Target, the acyl-coenzyme A thioesterase PaaI from Peptoniphilus: MDYKRMIDERNASGYINHLGINVVEIREGYAKTEVEIGDGHINPMGAAHGGLIFSLADVTAGSCANSFGNKASTLNANINFLAPAMKGKKLIGESKLLKNGKTVKVIDVEIKDDSGKLVARGTLSFFDLGEPLFED

Starting design, a 76-residue minibinder: SLQYLRDVLSDAEEAIALLKERAAASGGSAREPYEARTEGVEAVYAIVRARFDEIEASGGDPELYQELMAYIRDRN

The two are predicted to dock like this:
Amino acid sequence: MDYKRMIDERNASGYINHLGINVVEIREGYAKTEVEIGDGHINPMGAAHGGLIFSLADVTAGSCANSFGNKASTLNANINFLAPAMKGKKLIGESKLLKNGKTVKVIDVEIKDDSGKLVARGTLSFFDLGEPLFED
Amino acid sequence: SLQYLRDVLSDAEEAIALLKERAAASGGSAREPYEARTEGVEAVYAIVRARFDEIEASGGDPELYQELMAYIRDRN
């Protein structure tokens, strides 16, 4: 699998570029992402918006699902917001593969700040569509 | 194909069982996230199961098959 191409295409996506999300690693059954919390990400309290945190989790889990070579669609997603993350901090998303079914994958994601504090935890499940991500 | 759908149902059942095991083994704040995840997967599973049963009862109606495949494929 061409993981460099997968990373480059994810990072070229308009939505994740707009948010400043960077996919830093993809390998089989694993993805890692990061984002620096800036002025465009904060709620009135100065903490990262839940939508940013969920977007980071979604990109992390989706990249993990795609790491097996196929297109995937979201079956279900849940997230718990456990601690605030303030402007100026970096958020890091890291996947943990819970179930690698041929057609259904279950992926846990931990979102931590750059001090190691657990900011959020999610579980996202995907249909693996059985269609290659790359047709080359 | 119908085999893909059978595989989806089987894998979803396994995912539900896994999430239930994780919820039962978890305490405090870790337990509730696994319970919410299980309920969500069960809701989607119920839809796919019911529509698959309709396809089988119809003898493989291709329109019902295409509708279920679109439901699965066209999710965010």

The site was a stretch of the target's strands and the adjoining loops. Binder helix 1 ran past target L98, K99 and the G101 to V104 turn. Helix 2 lay across target L75, N76, N78, N80 and T123, while the end of helix 3 and the tail met target S73 to L75 and F127. Every structure here, and every gain, loss or tie, came from computation and was not measured. Each variant was compared with the baseline, meaning the best design up to that point.

D to E at position 7 with A to G at position 30 produced no net change in predicted binding. On helix 1, E7 kept its backbone hydrogen bond to target T103 and added a salt bridge to target K102. On helix 2, G30 gave up a faint touch on target R121. The extra charge pair brought no visible benefit in this combination, and the baseline stayed.

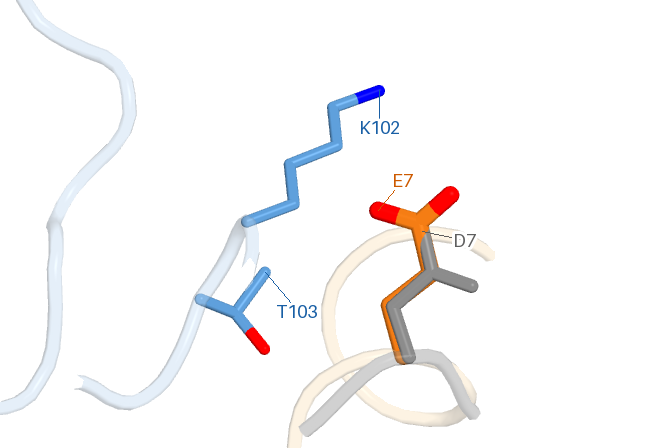
D to E at position 7 near target K102 and T103, with the old side chain gray, the new one orange and target residues blue. In every panel, a dashed line is a polar contact in that particular model; the description keeps to bonds found in a majority of the models.

D to Y at position 11 with E to D at position 14 sharply diminished modelled binding. Both original helix 1 acids had paired with target K99, and D11 had also hydrogen-bonded to the backbone of target K102, T103 and V104. The variant could not be placed reliably on the target. A bulky ring is a poor stand-in for a carboxylate nestled in a turn, which may explain this, though the shorter acid at 14 could have contributed.

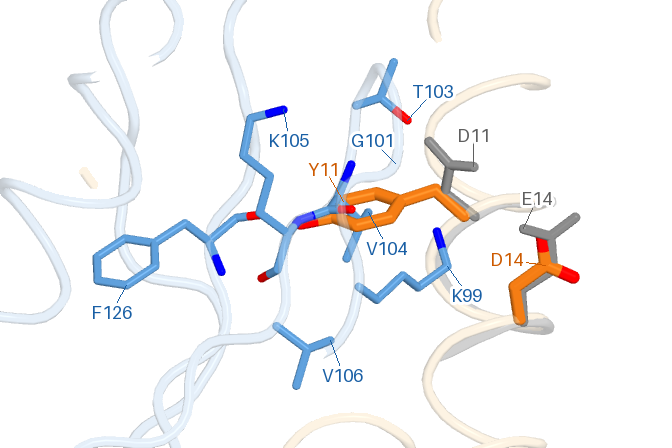
D to Y at position 11 and E to D at position 14, laid onto the earlier design's pose near target K99, G101, T103 and V104.

D to E at position 11, on its own, was predicted to make the binder more potent, and it became the baseline. E11 lost the salt bridge to target K99 but kept the hydrogen bonds to the turn and packed along target G101 through V104. The extra methylene may have seated the acid more comfortably, although other contacts moved too, with binder R22 settling against target L98.

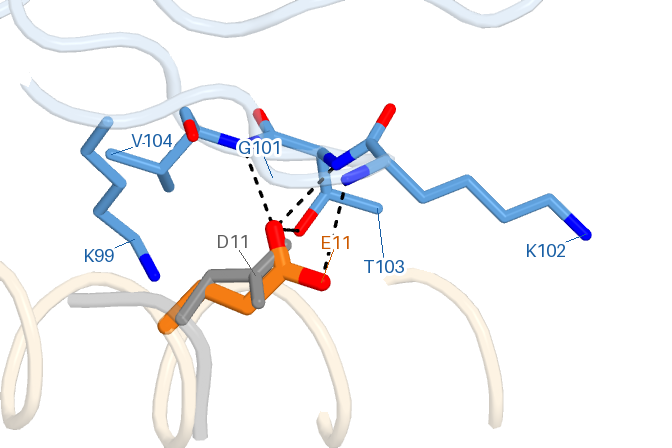
D to E at position 11, with target K99 and G101 to V104.

For L to I at position 5 with G to D at position 40, the model expected binding to fall. Position 5 made no lasting target contact either way. On helix 2, G40 had only grazed target N76, whereas D40 pressed against it, and binder Y34 left target N80 and L82 for D108 and R121. Crowding at 40 or poorer helix-forming residues could have been responsible, and neither substitution was kept.

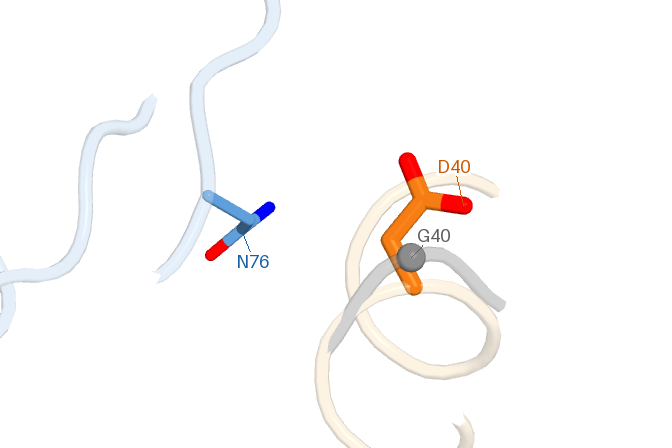
G to D at position 40, with target N76.

With Y to H at position 4 and Y to P at position 34, the binder underperformed the baseline badly in the prediction. Y4, early in helix 1, had rested on target T103 and L129 and hydrogen-bonded to the backbone of target D128, while H4 hardly reached T103. P34 lost the tyrosine's contacts with target N80, L82 and R121, and proline may also have distorted helix 2. The two effects could not be separated.

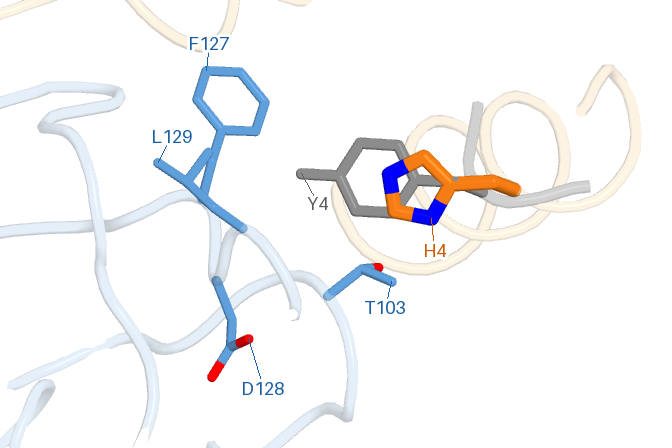
Y to H at position 4, with target T103, F127, D128 and L129.

E to D at position 11 with V to I at position 41 was computed to be unfavorable. D11 recovered the salt bridge to target K99. On helix 2, I41 stayed on target L75 but traded target N76 for S125, and binder L18 and R22 came off target L98. The larger side chain may have shifted the helices, but this pair alone could not assign the blame.

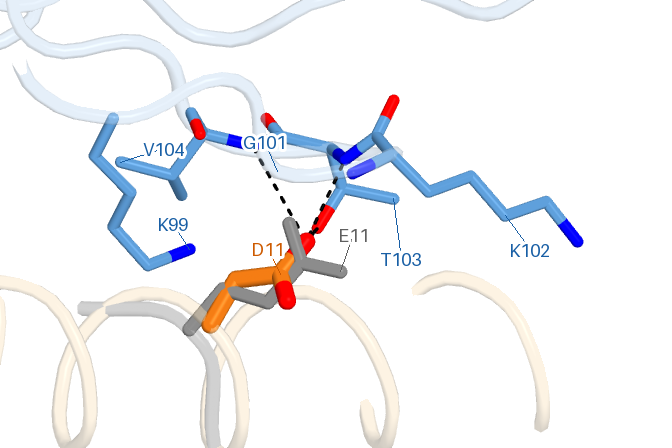
E to D at position 11, with target K99 and G101 to V104.

R to N at position 73 produced a loss in predicted binding. From helix 3, R73 had formed a salt bridge with target E131, while the short, neutral asparagine only brushed target S73 and L129. As a lone substitution, it suggested that the long, positive side chain was useful there.

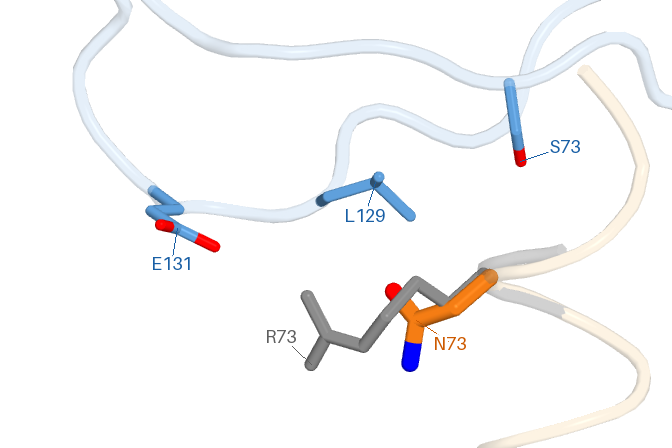
R to N at position 73, with target S73, L129 and E131.

The model estimated that R to S at position 37 with N to S at position 76 boosted binding, and both were carried forward. In the baseline, R37 on helix 2 had only skimmed target N78, whereas S37 sat against target T123, and binder Y34 now packed on and hydrogen-bonded to target D108. At the binder's C terminus, S76 kept the backbone hydrogen bond to target T74. Removing an underused arginine may have let helix 2 fit better, though neither substitution was tested alone.

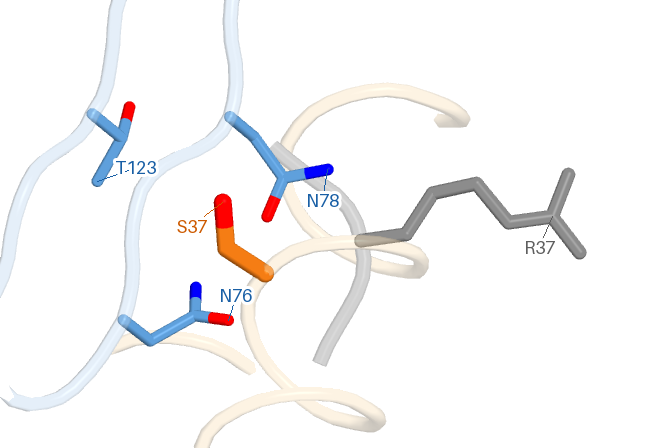
R to S at position 37, with target N76, N78 and T123.

Y to W at position 4 left the binder about equally potent in the model, so tyrosine stayed. W4 still covered target T103 and L129 but lacked the hydrogen bond to target D128. A large aromatic surface seemed to matter more than that bond.

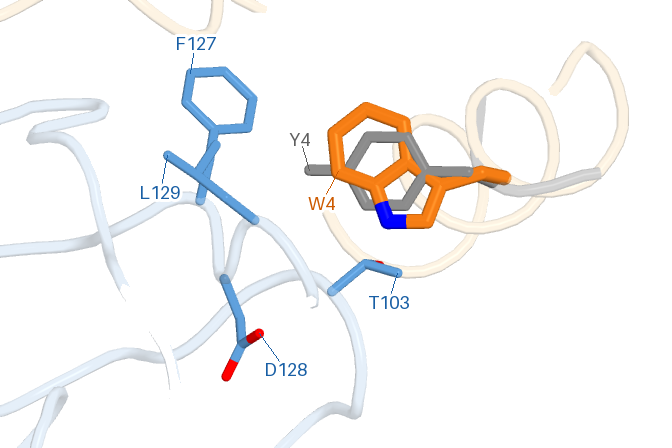
Y to W at position 4, with target T103, F127, D128 and L129.

For E to D at position 11, now alone, the model expected binding to hold. D11 regained the salt bridge to target K99 and kept the hydrogen bonds to the turn. The earlier advantage of glutamate did not show in this background, and the result cast suspicion on I41 in the earlier pair. E11 remained.

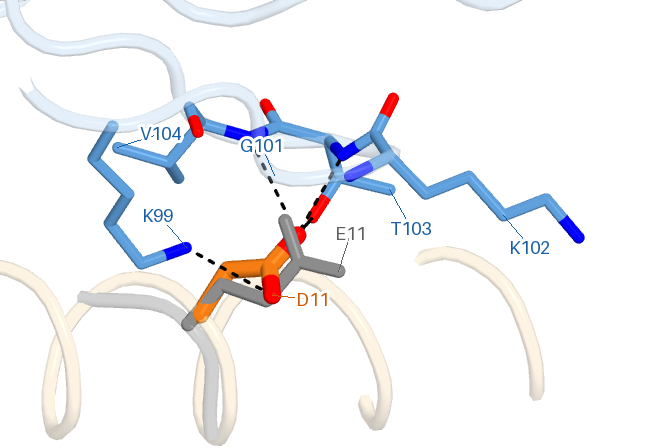
E to D at position 11, with target K99 and G101 to V104.

With V to I at position 8, the modelled binder performed like the baseline, and valine was retained. Both side chains packed from helix 1 onto target T103 and F127, though I8 lacked the backbone hydrogen bond to T103. The pocket apparently tolerated an extra carbon without rewarding it.

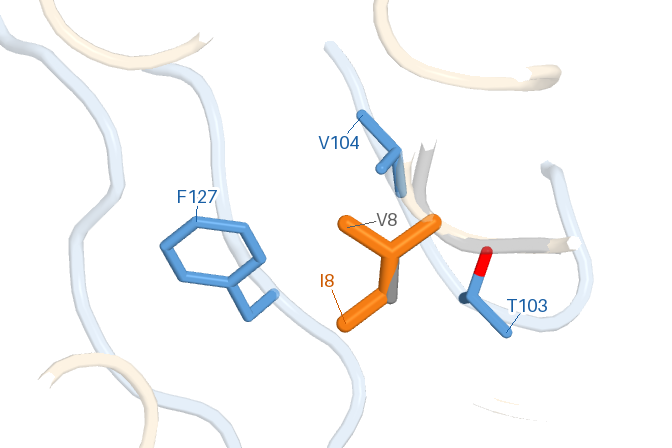
V to I at position 8, with target T103, V104 and F127.

D to L at position 7 was neutral for predicted binding and was not adopted. L7 lay against target K102 and T103 and kept the backbone hydrogen bond to T103. That bond did not need the acid, which probably explained why such different chemistry was tolerated.

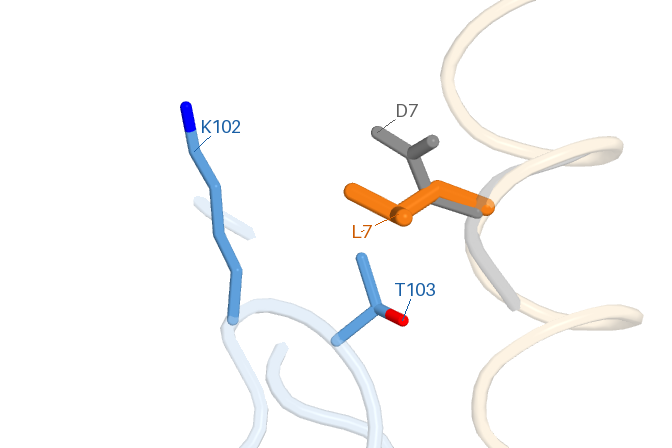
D to L at position 7, with target K102 and T103.

Y to D at position 4 produced a loss in computed binding. D4 scarcely met target T103 and no longer reached target L129 or D128, and binder D7 and V8 also loosened on T103. Together with the tryptophan result, this pointed to a need for a large ring at this position.

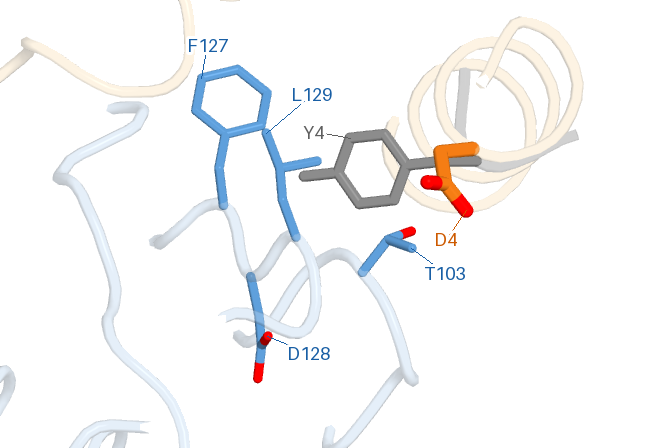
Y to D at position 4, with target T103, F127, D128 and L129.

G to Y at position 40 with R to M at position 73 diminished binding in the model. Y40 leaned on target N76, which binder V41 no longer touched. M73 packed on target L129 but could not replace the salt bridge to target E131. Both changes echoed earlier losses, so either could have been the cause.

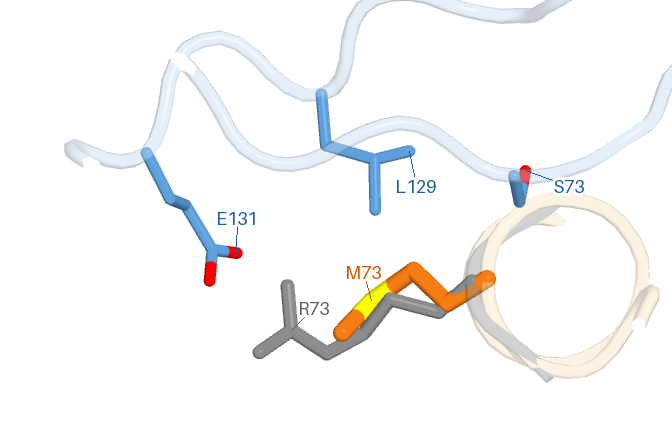
R to M at position 73, with target S73, L129 and E131.

A to Q at position 36 was predicted to leave the binder equally potent, and alanine stayed. A36 on helix 2 had made only glancing contact with target N78, and Q36 did little more with target N78 and N80. The position appeared too peripheral for the added length to matter.

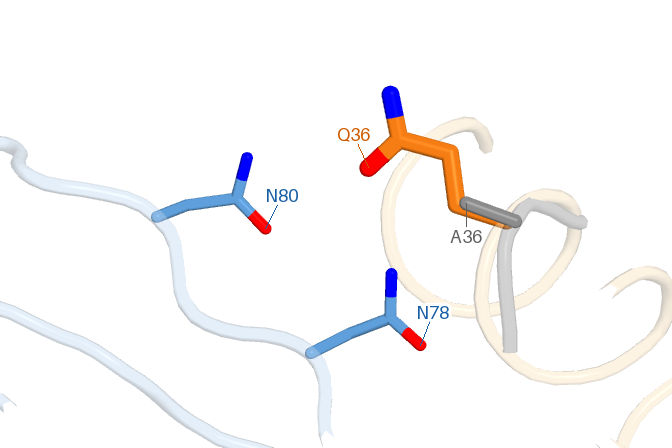
A to Q at position 36, with target N78 and N80.

For P to L at position 33, the model expected binding to rise, and this became the baseline. P33 on helix 2 had packed only on target N80. L33 spread across neighboring strands, meeting target N78, I79, N80, R121, G122 and T123, while binder S29 gained a backbone hydrogen bond to N80. Leucine likely filled the shallow space left by the target's glycine, which the compact proline ring had not reached.

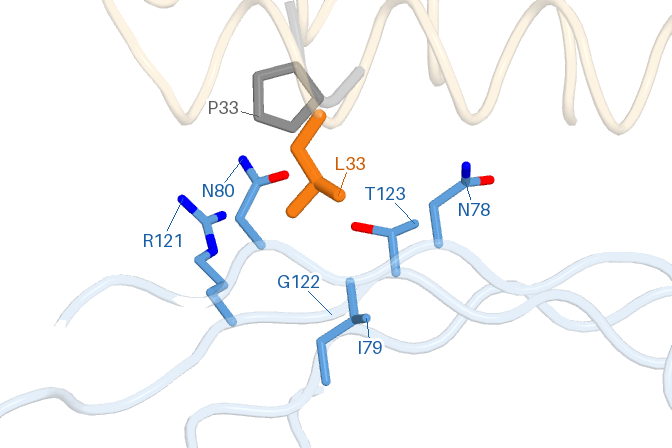
P to L at position 33, with target N78 to N80 and R121 to T123.

With E to D at position 11 in the L33 background, the binder performed like the baseline in the prediction. The salt bridge to target K99 returned and the hydrogen bonds to the turn persisted. The two acids again looked interchangeable, and E11 was kept.

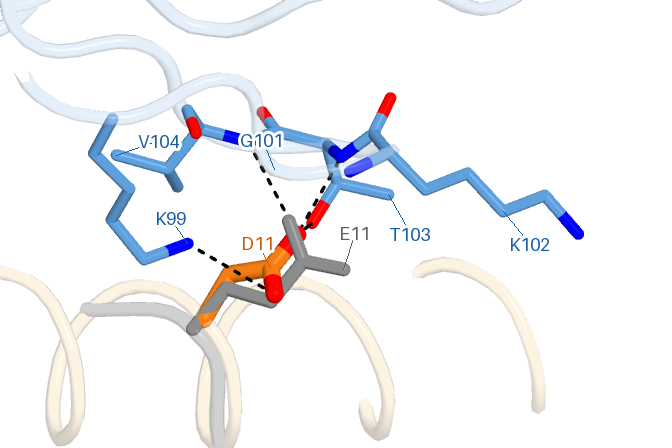
E to D at position 11, with target K99 and G101 to V104.

V to A at position 8 with G to S at position 40 was strongly unfavorable for predicted binding. A8 still touched target F127 but lost target T103, and binder D7 lost its backbone hydrogen bond there. S40 packed on target N76 and hydrogen-bonded to target N78, yet binder V41 came off target L75. An underfilled pocket at 8, crowding at 40, or both could have outweighed the new bond.

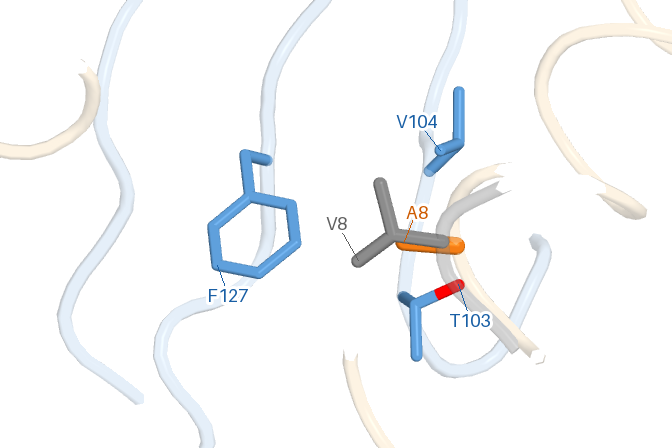
V to A at position 8, with target T103, V104 and F127.

D to Q at position 7 produced no net change in predicted binding, so aspartate stayed. Q7 made the same packing contact and backbone hydrogen bond with target T103, further suggesting that the charge was dispensable.

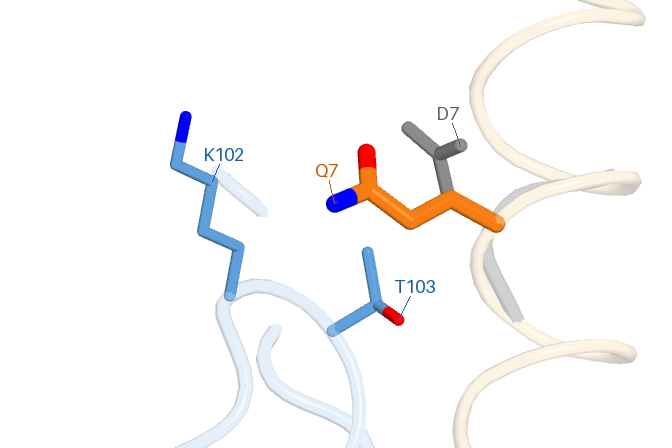
D to Q at position 7, with target K102 and T103.

The best design overall carried D to E at position 11, P to L at position 33, R to S at position 37 and N to S at position 76. Its interface was modelled with confidence, and it was predicted to bind far better than the start.

Final design: SLQYLRDVLSEAEEAIALLKERAAASGGSARELYEASTEGVEAVYAIVRARFDEIEASGGDPELYQELMAYIRDRS

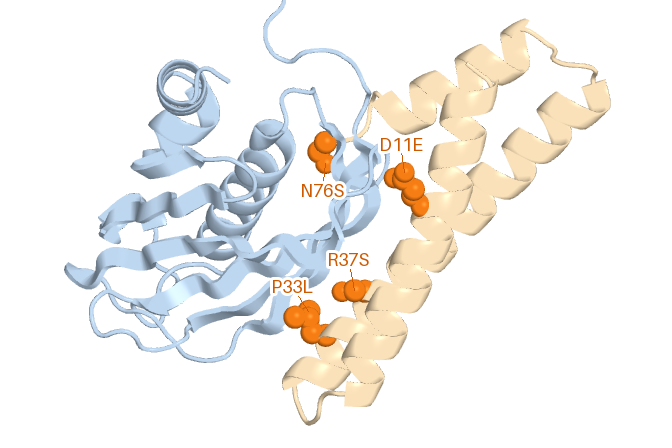
The final complex, with the target pale blue, the binder pale orange and the side chains that differ from the start as orange spheres.

On helix 1, the predictions favored an acid at position 11 hydrogen-bonding to the target's K102 to V104 turn, with glutamate ahead at first and aspartate its equal later. They also favored a large aromatic at 4 over target T103 and L129, and valine or isoleucine at 8 against target T103 and F127. Position 7 was permissive, as was 36 on helix 2.

Further along, they favored leucine at 33 over target G122 and its neighbors, serine at 37 (tested only with serine at 76), and arginine at 73 for target E131. The best design also kept binder E14 paired with target K99, Y34 on target D108 and R121, and V41, V44, I72 and R75 around target L75 and F127, though none of these was tested alone.

The clearest things to avoid were aspartate at 4 and asparagine at 73. Histidine at 4, alanine at 8, tyrosine at 11 and proline at 34 each appeared in a pair with a large predicted loss, and isoleucine at 41 in a pair with a milder one. Every variant that replaced G40 also fared worse in the model, always alongside another substitution, so glycine opposite target N76 remained the safer choice.